The target was small ubiquitin-related modifier 2 (SUMO2) from Sesamum, one of a family of proteins that cells attach to other proteins to regulate them. The site combined an exposed β-strand edge with a neighboring arginine-rich helix and the hydrophobic side chains between them.

Target sequence: MEKRSSSPNSKVDQSSSTGTHINLRIQNGQDNRVLSYRIKQDIPLDRIMLDFCRRLGLQYDSIRFVYDGRRLKDFTTPLDLNMDDGAVIDAWTEQSGGGAALFR

Starting nanobody (VHH): EVQLVESGGGLVQPGGSLTLSCAASGFPFSENIMAWYRQAPGKKRELVAGILSEDITSYMDSVKGRFTISRDNAKNSVYLQMNSLRAEDTAVYYCATDLIIGGVIPLVWGQGTLVTVSS

In silico complex, binder last:
Amino acid sequence: MEKRSSSPNSKVDQSSSTGTHINLRIQNGQDNRVLSYRIKQDIPLDRIMLDFCRRLGLQYDSIRFVYDGRRLKDFTTPLDLNMDDGAVIDAWTEQSGGGAALFR
Amino acid sequence: EVQLVESGGGLVQPGGSLTLSCAASGFPFSENIMAWYRQAPGKKRELVAGILSEDITSYMDSVKGRFTISRDNAKNSVYLQMNSLRAEDTAVYYCATDLIIGGVIPLVWGQGTLVTVSS
């Protein structure tokens, strides 16, 4: 038996999800709409959070984005959060009252 | 004036493939986000795929792995490669962009191209 599972090193090294890009999903907690994104690990998540709101017709200032139980801060990258490929970000409508300004 | 012209729609059997094209003019194409939306009869228009930059693409969950968005800035064109087509993919497909300006601008889109997936 040849090493069919390991395959040529070039495939594992070059095409794997461990490259400079990751695949992640943003999902709306209220209506379960989901967008999948492919993004470089060193790019701020702000760009896809804004895009998510634009595409789904949501107001960015009214949405809280949460990953691994933490509200995402401005200019945070997947690398800063040590996100694994397949990570999920939850988007929730910010409750009025005590909620501070979200990403602005 | 801003113009988006879709083409490539047609009738295809389930499991088949189509490539949609959108020719764009009247704005700085390479700097704008491009997207494909679709609208099936009796349903609301919905996002299918977007290309924000060479490093950022997006897909609705039901088409991920089957559809691929790409762009060619030299030709001011955006494409949607649709593989493994299903009956539920039947819709009018629209190319769309957000204008790059400081104010709130609605999406700009073209007249659409019909894709019918039927045996």
């Amino acid at each position: 038996m040849e090493k069919r599972s390991s395959s040529p090193n070039s495939k594992v090294d070059q095409s794997s999800s461990t490259g400079t890009h990751i695949n992640l999903r943003i999902q709306n907690g209220q209506d379960n709409r989901v967008l999948s994104y492919r993004i470089k690990q060193d790019i701020p998540l702000d760009r896809i959070m804004l895009d998510f709101c634009r595409r789904l017709g949501l107001q960015y200032d009214s949405i809280r984005f949460v990953y691994d139980g933490r509200r995402l801060k401005d200019f945070t990258t997947p690398l800063d959060l040590n996100m694994d490929d397949g990570a999920v970000i939850d988007a929730w409508t910010e409750q009025s009252g005590g909620g501070a300004a979200l990403f602005r | 004036e801003v113009q988006l012209v879709e083409s490539g729609g047609g009738l295809v059997q389930p499991g088949g493939s189509l490539t949609l094209s959108c020719a764009a003019s009247g704005f700085p194409f390479s700097e704008n986000i491009m997207a494909w939306y679709r609208q099936a009869p009796g349903k609301k228009r919905e996002l299918v795929a977007g290309i924000l930059s060479e490093d950022i693409t997006s897909y609705m969950d039901s088409v991920k792995g089957r559809f691929t968005i790409s762009r060619d800035n030299a030709k001011n064109s955006v494409y949607l490669q649709m593989n493994s087509l299903r009956a539920e993919d039947t819709a009018v497909y629209y190319c769309a962009t957000d204008l790059i300006i400081g104010g709130v601008i609605p999406l700009v889109w073209g007249q659409g191209t019909l894709v019918t997936v039927s045996s």

Numbering is sequential along each chain, with no antibody scheme applied. All structures and effects on binding were computed rather than measured, so they may be mistaken.

At the start, the binder's CDR2 residues T57 and Y59 paired backbone to backbone with target R38 and S36. Nearby, binder I56 lay against target I39, I43 and R47, binder S58 against target Y37, and binder L52 against target D51. In CDR3, D98 formed salt bridges with target R54 and R55.

## Design 1

S58→D + I105→R was predicted to weaken binding severely. Binder S58 had rested on target Y37, and binder I105 had made a backbone hydrogen bond to target R54, but the variant could not be placed reliably. A carboxylate in a hydrophobic spot or an arginine beside another arginine could each have been responsible. The start remained the running best.

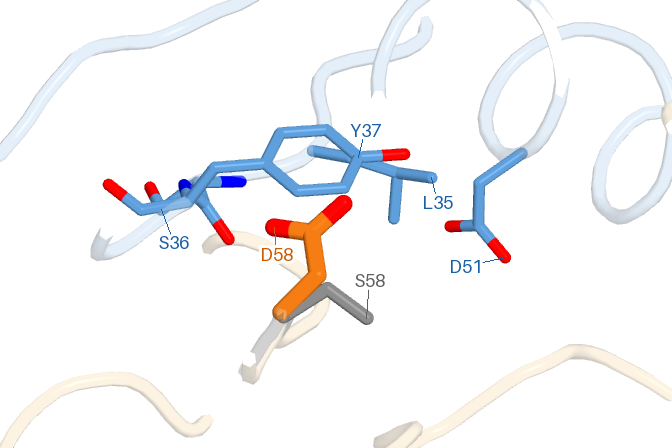
S58→D laid onto the earlier pose, with the old side chain gray, the new one orange, and target L35, S36, Y37 and D51 blue. Each close-up shows one of several predicted models, with close polar atoms joined by dashes; a bond that most other predictions lack is treated as absent in the text.

## Design 2

N32→S + P106→Q was expected to enhance affinity greatly and became the running best. Binder position 32, in CDR1, had no consistent target contact before or after, and position 106, in CDR3, only grazed target R54 in both forms. The binder's I105 also lost its backbone hydrogen bond to that arginine. These contacts did not explain the gain, and neither change could be credited alone.

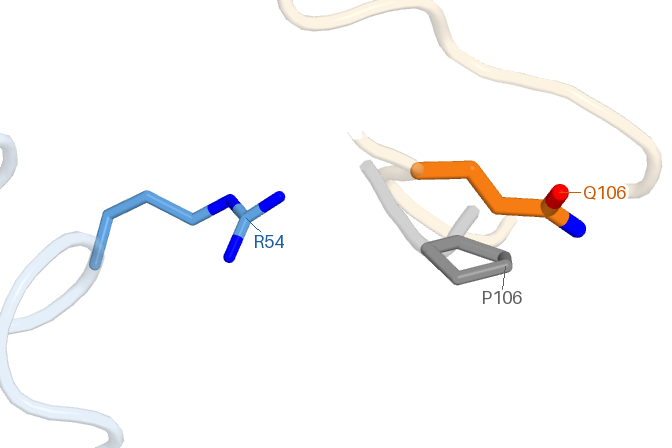
P106→Q beside target R54.

## Design 3

I56→L was computed to be strongly unfavorable. Isoleucine had contacted target I39, I43 and R47, while leucine kept I39 and R47 but traded I43 for I48. Since the two side chains match in size and are similarly hydrophobic, shape probably mattered: isoleucine's β-branch may have suited both the pocket and the extended backbone.

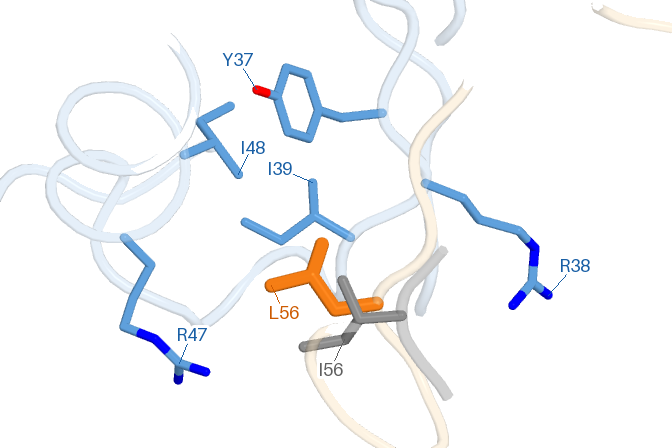
I56→L among target Y37, R38, I39, R47 and I48, with the old binder laid onto the new pose.

## Design 4

Y59→F + D98→L was predicted to be very damaging, and no dependable binding geometry emerged. Binder Y59 had bonded to target S36 through its backbone, which phenylalanine could in principle still do. Leucine, however, could not replace the salt bridges from binder D98 to target R54 and R55. That made the lost charge the likelier cause, although it was never tested alone.

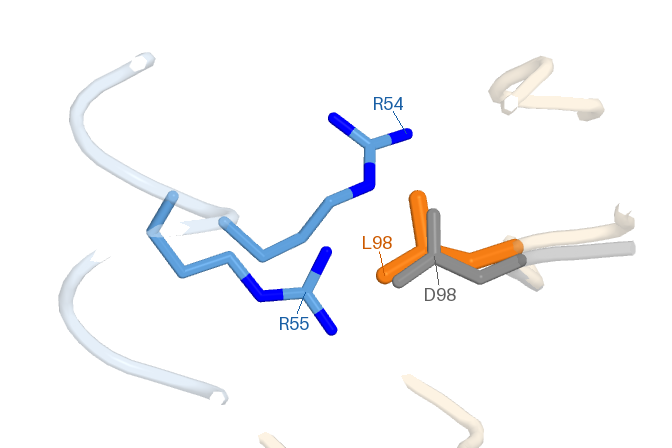
D98→L laid onto the earlier pose, next to target R54 and R55.

## Design 5

S58→T + Q106→P was expected to hurt considerably. Threonine stayed against target Y37 and added a hydrogen bond to the backbone of target S36, while the restored proline lost the faint contact with target R54. Undoing part of design 2 may have been the cost, but threonine could have contributed too.

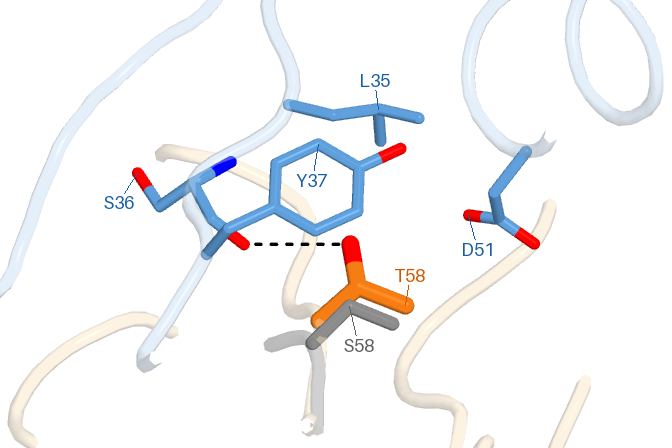
S58→T with target L35, S36, Y37 and D51.

## Design 6

I105→E was expected to reduce affinity. Isoleucine had only brushed target R54, whereas glutamate lay against it and formed a salt bridge, so the contacts alone did not account for the loss. An exposed ion pair may simply have failed to repay the cost of stripping water from both charges.

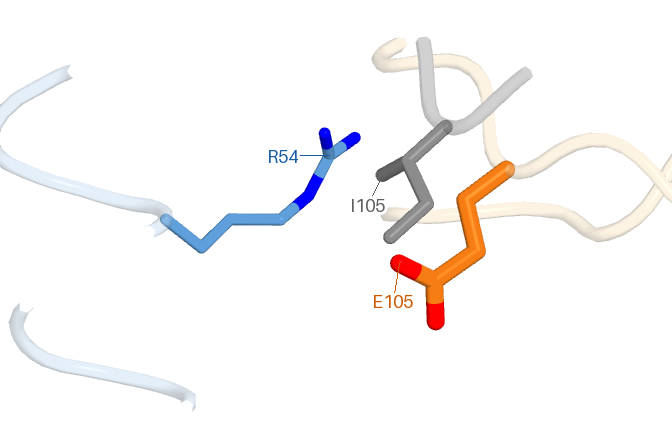
I105→E beside target R54.

## Design 7

For L52→Y, the computed effect was highly unfavorable. Leucine had sat against D51 on the target helix, and with tyrosine the binder had no convincing placement. The larger, rigid ring may not have fitted so close to the helix.

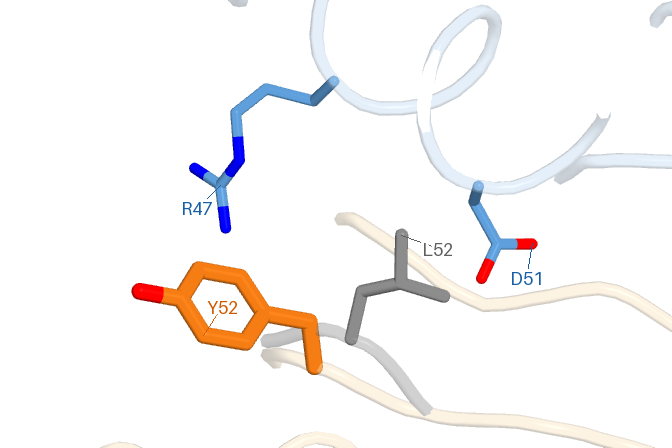
L52→Y laid onto the earlier pose, near target R47 and D51.

## Design 8

L52→Y + S53→D was predicted to weaken binding sharply. Binder L52 had contacted target D51, while binder S53 had no lasting partner, and the variant's position was again uncertain. Tyrosine alone had already produced a large predicted loss, so this showed only that aspartate did not rescue it.

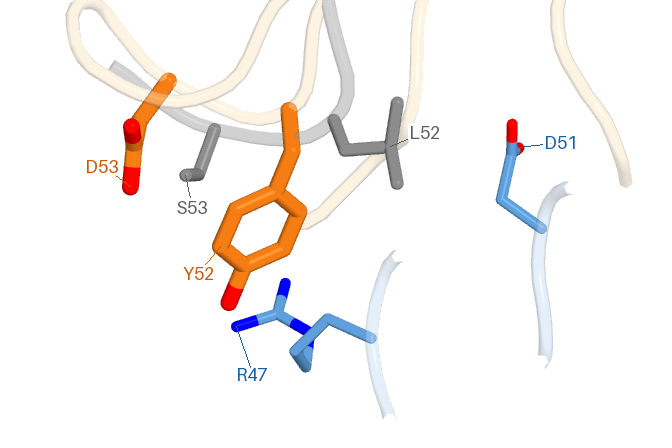
L52→Y + S53→D laid onto the earlier pose, near target R47 and D51.

## Design 9

S58→F was expected to hurt. Where serine had leaned on target Y37, phenylalanine also reached target D51 and R55. The wider reach was apparently no benefit, perhaps because the ring crowded charged helix residues or shielded them from water.

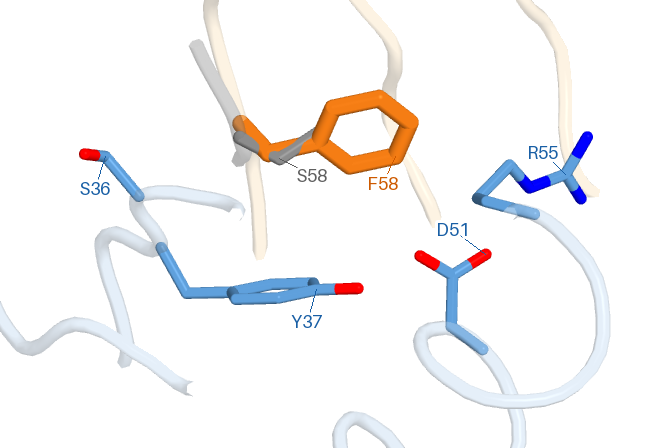
S58→F with target S36, Y37, D51 and R55.

## Design 10

Together, I56→L + S58→I were predicted to be severely damaging. The old residues had covered target I39, I43, R47 and Y37, but the new pair gave no trustworthy complex. Because I56→L had been very unfavorable alone, little could be inferred about isoleucine at binder position 58.

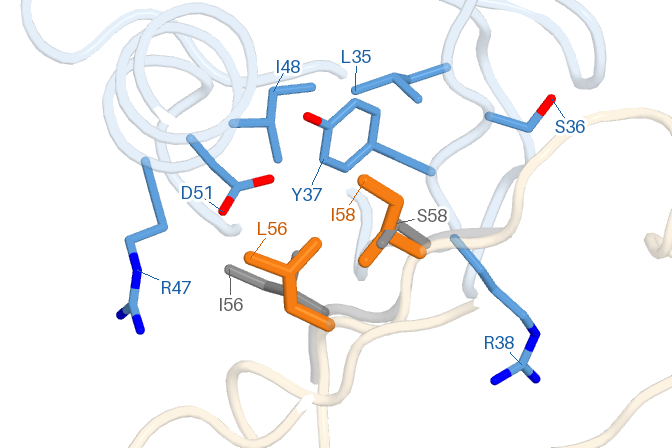
I56→L + S58→I near target L35, Y37, R47 and I48.

## Design 11

L107→K was expected to reduce affinity substantially. This CDR3 leucine had made only glancing contact with target R54 and R55, yet lysine left the binder without a reliable placement. Repulsion from the two arginines was a plausible reason, as was a disturbed loop conformation.

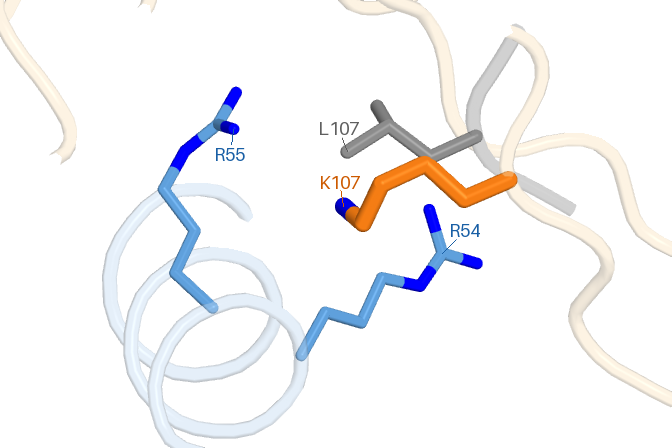
L107→K near target R54 and R55.

## Design 12

E54→Q was predicted to be tolerated, with essentially no change in binding. Glutamate had just reached target H21, whereas glutamine had no persistent contact, and the binder shifted on the target. The charge seemed dispensable in this background. Design 2 stayed the running best, so the glutamate was kept.

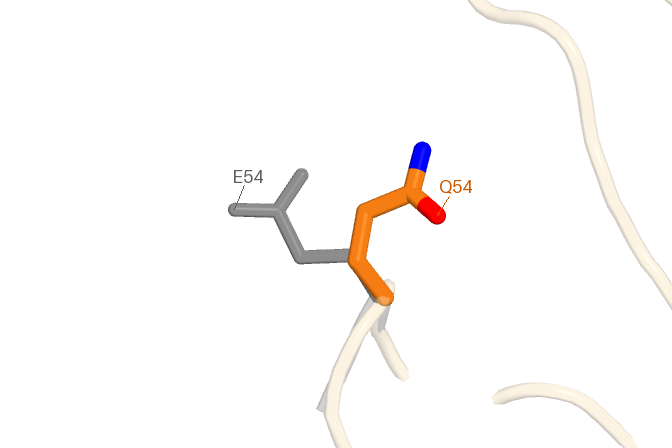
E54→Q, with no target residue close enough to be drawn.

## Design 13

I33→L + I105→D was computed to be markedly unfavorable. Binder position 33 went from no regular contact to skimming target D51 and R55, and aspartate turned a light touch on target R54 into a salt bridge. As in design 6, a new ion pair accompanied a predicted loss, though here the CDR1 change may have shared the blame.

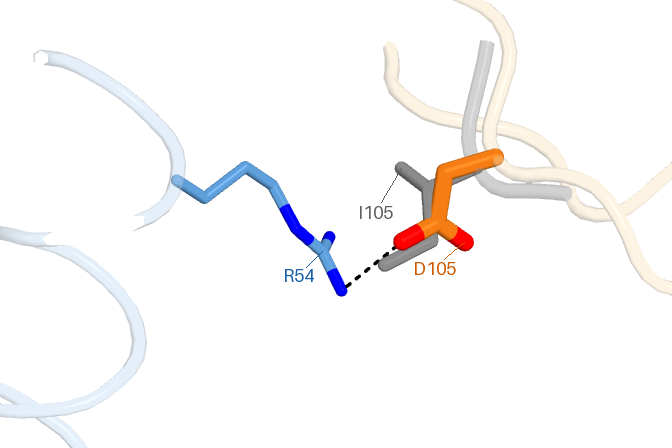
I105→D beside target R54.

## Design 14

L52→H was expected to hurt badly. No credible bound arrangement replaced the one in which leucine met target D51. Histidine is smaller than tyrosine but also flat and partly polar, which suggested that this spot preferred an aliphatic side chain.

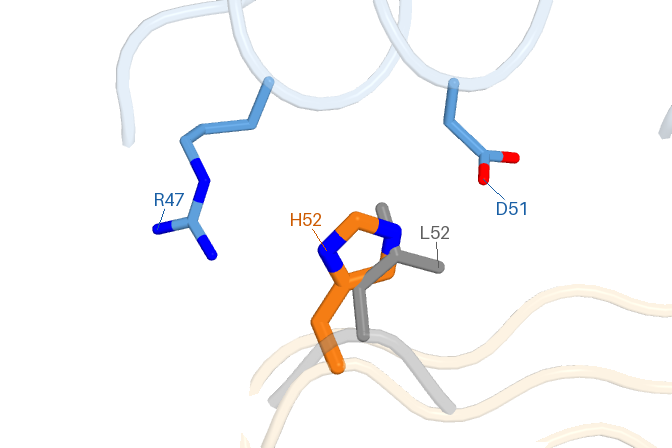
L52→H laid onto the earlier pose, near target R47 and D51.

## Design 15

S58→V was predicted to strengthen binding, and it joined N32→S + P106→Q in the running best. Valine kept serine's contact with target Y37 and added target L35. A small, nonpolar, β-branched residue probably filled this hydrophobic space and suited the strand, without extending to the charged helix residues as phenylalanine had.

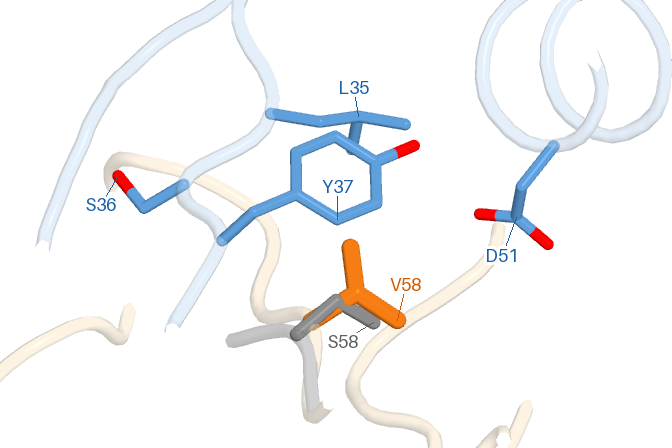
S58→V with target L35, S36, Y37 and D51.

## Design 16

S53→Q + I105→L was predicted to be advantageous, and both changes were carried into the running best. Their own contacts were much the same before and after: binder position 53 grazed target R47, and binder position 105 rested on target R54. Elsewhere, binder E54 gained a salt bridge with target R47, while binder D55 lost its backbone hydrogen bond and packing with target K40. The benefit may have come from CDR2 resettling, but the two changes were not separated.

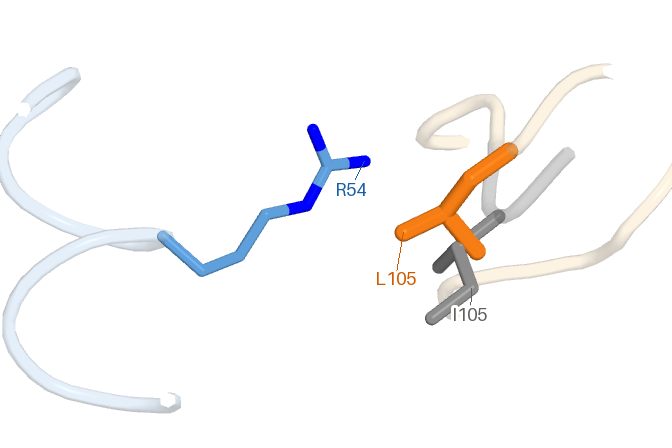
I105→L beside target R54.

## Design 17

With L52→H + I56→Q, binding was predicted to weaken greatly. The binder adopted a different orientation, in which histidine met target L50 instead of D51. Glutamine retained none of isoleucine's packing against target I39, R47 and I48. Making both hydrophobic anchors polar probably removed much of what held CDR2 in place.

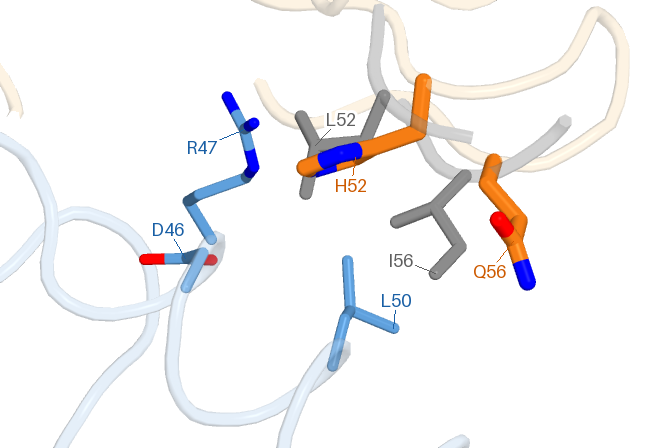
L52→H + I56→Q near target D46, R47 and L50, with the old binder laid onto the new pose.

## Design 18

L52→R was computed to be very unfavorable. Although leucine's partner, target D51, was acidic, arginine yielded no well-defined complex. Target R47 lay close by and may have repelled it, but the simplest inference covering tyrosine, histidine and arginine was a need for compact, nonpolar packing.

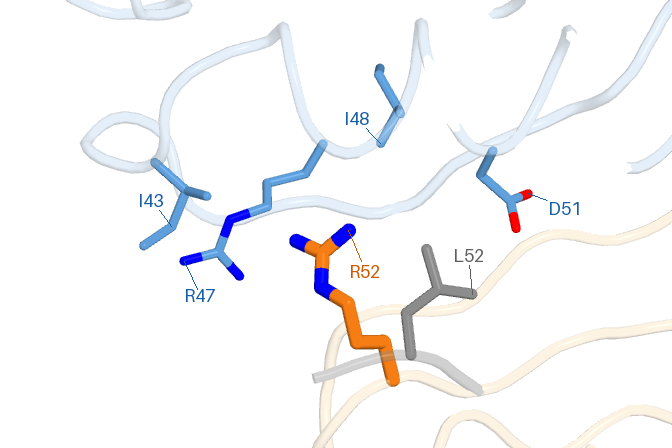
L52→R laid onto the earlier pose, near target I43, R47, I48 and D51.

## The overall best and what the predictions favored

Design 16 was the overall best, carrying N32→S + S53→Q + S58→V + I105→L + P106→Q. It was expected to bind far more strongly than the start, and its interface was modelled with confidence.

Final sequence: EVQLVESGGGLVQPGGSLTLSCAASGFPFSESIMAWYRQAPGKKRELVAGILQEDITVYMDSVKGRFTISRDNAKNSVYLQMNSLRAEDTAVYYCATDLIIGGVLQLVWGQGTLVTVSS

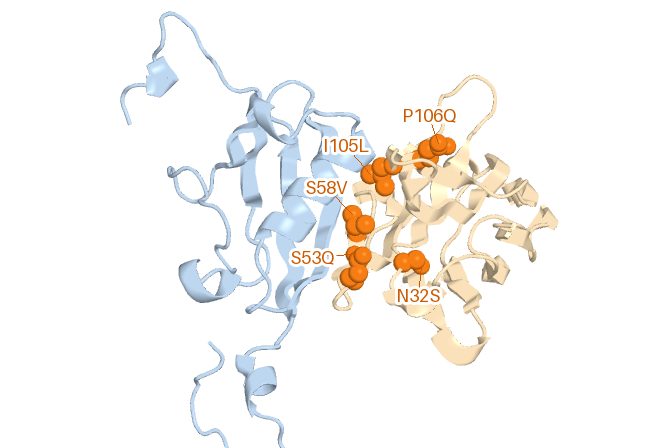
The whole final complex, with the target pale blue, the binder pale orange, and side chains that differ from the start as orange spheres.

The predictions favored a binder that extended the target's sheet, with the backbones of binder T57 and Y59 paired to target R38 and S36. Around that pairing, they preferred closely fitted aliphatic side chains: leucine at 52 against target D51, isoleucine at 56 against target I39, R47 and I48, and valine at 58 against target L35 and Y37.

At the helix, the favored design kept binder D98 between target R54 and R55, with a nonpolar residue at 105 lying on target R54. Framework residues, never varied, completed the interface: binder Y37 and L47 met target R55, binder D61 paired with target R25, and binder K64 hydrogen-bonded to target N23. Binder S32 and Q106 were worth keeping together despite making little contact.

The predictions argued against rings or a positive charge at binder position 52, even a leucine swap at 56, an aromatic ring at 58, and lysine at 107. They also disfavored charge at binder position 105, even when it formed a new salt bridge.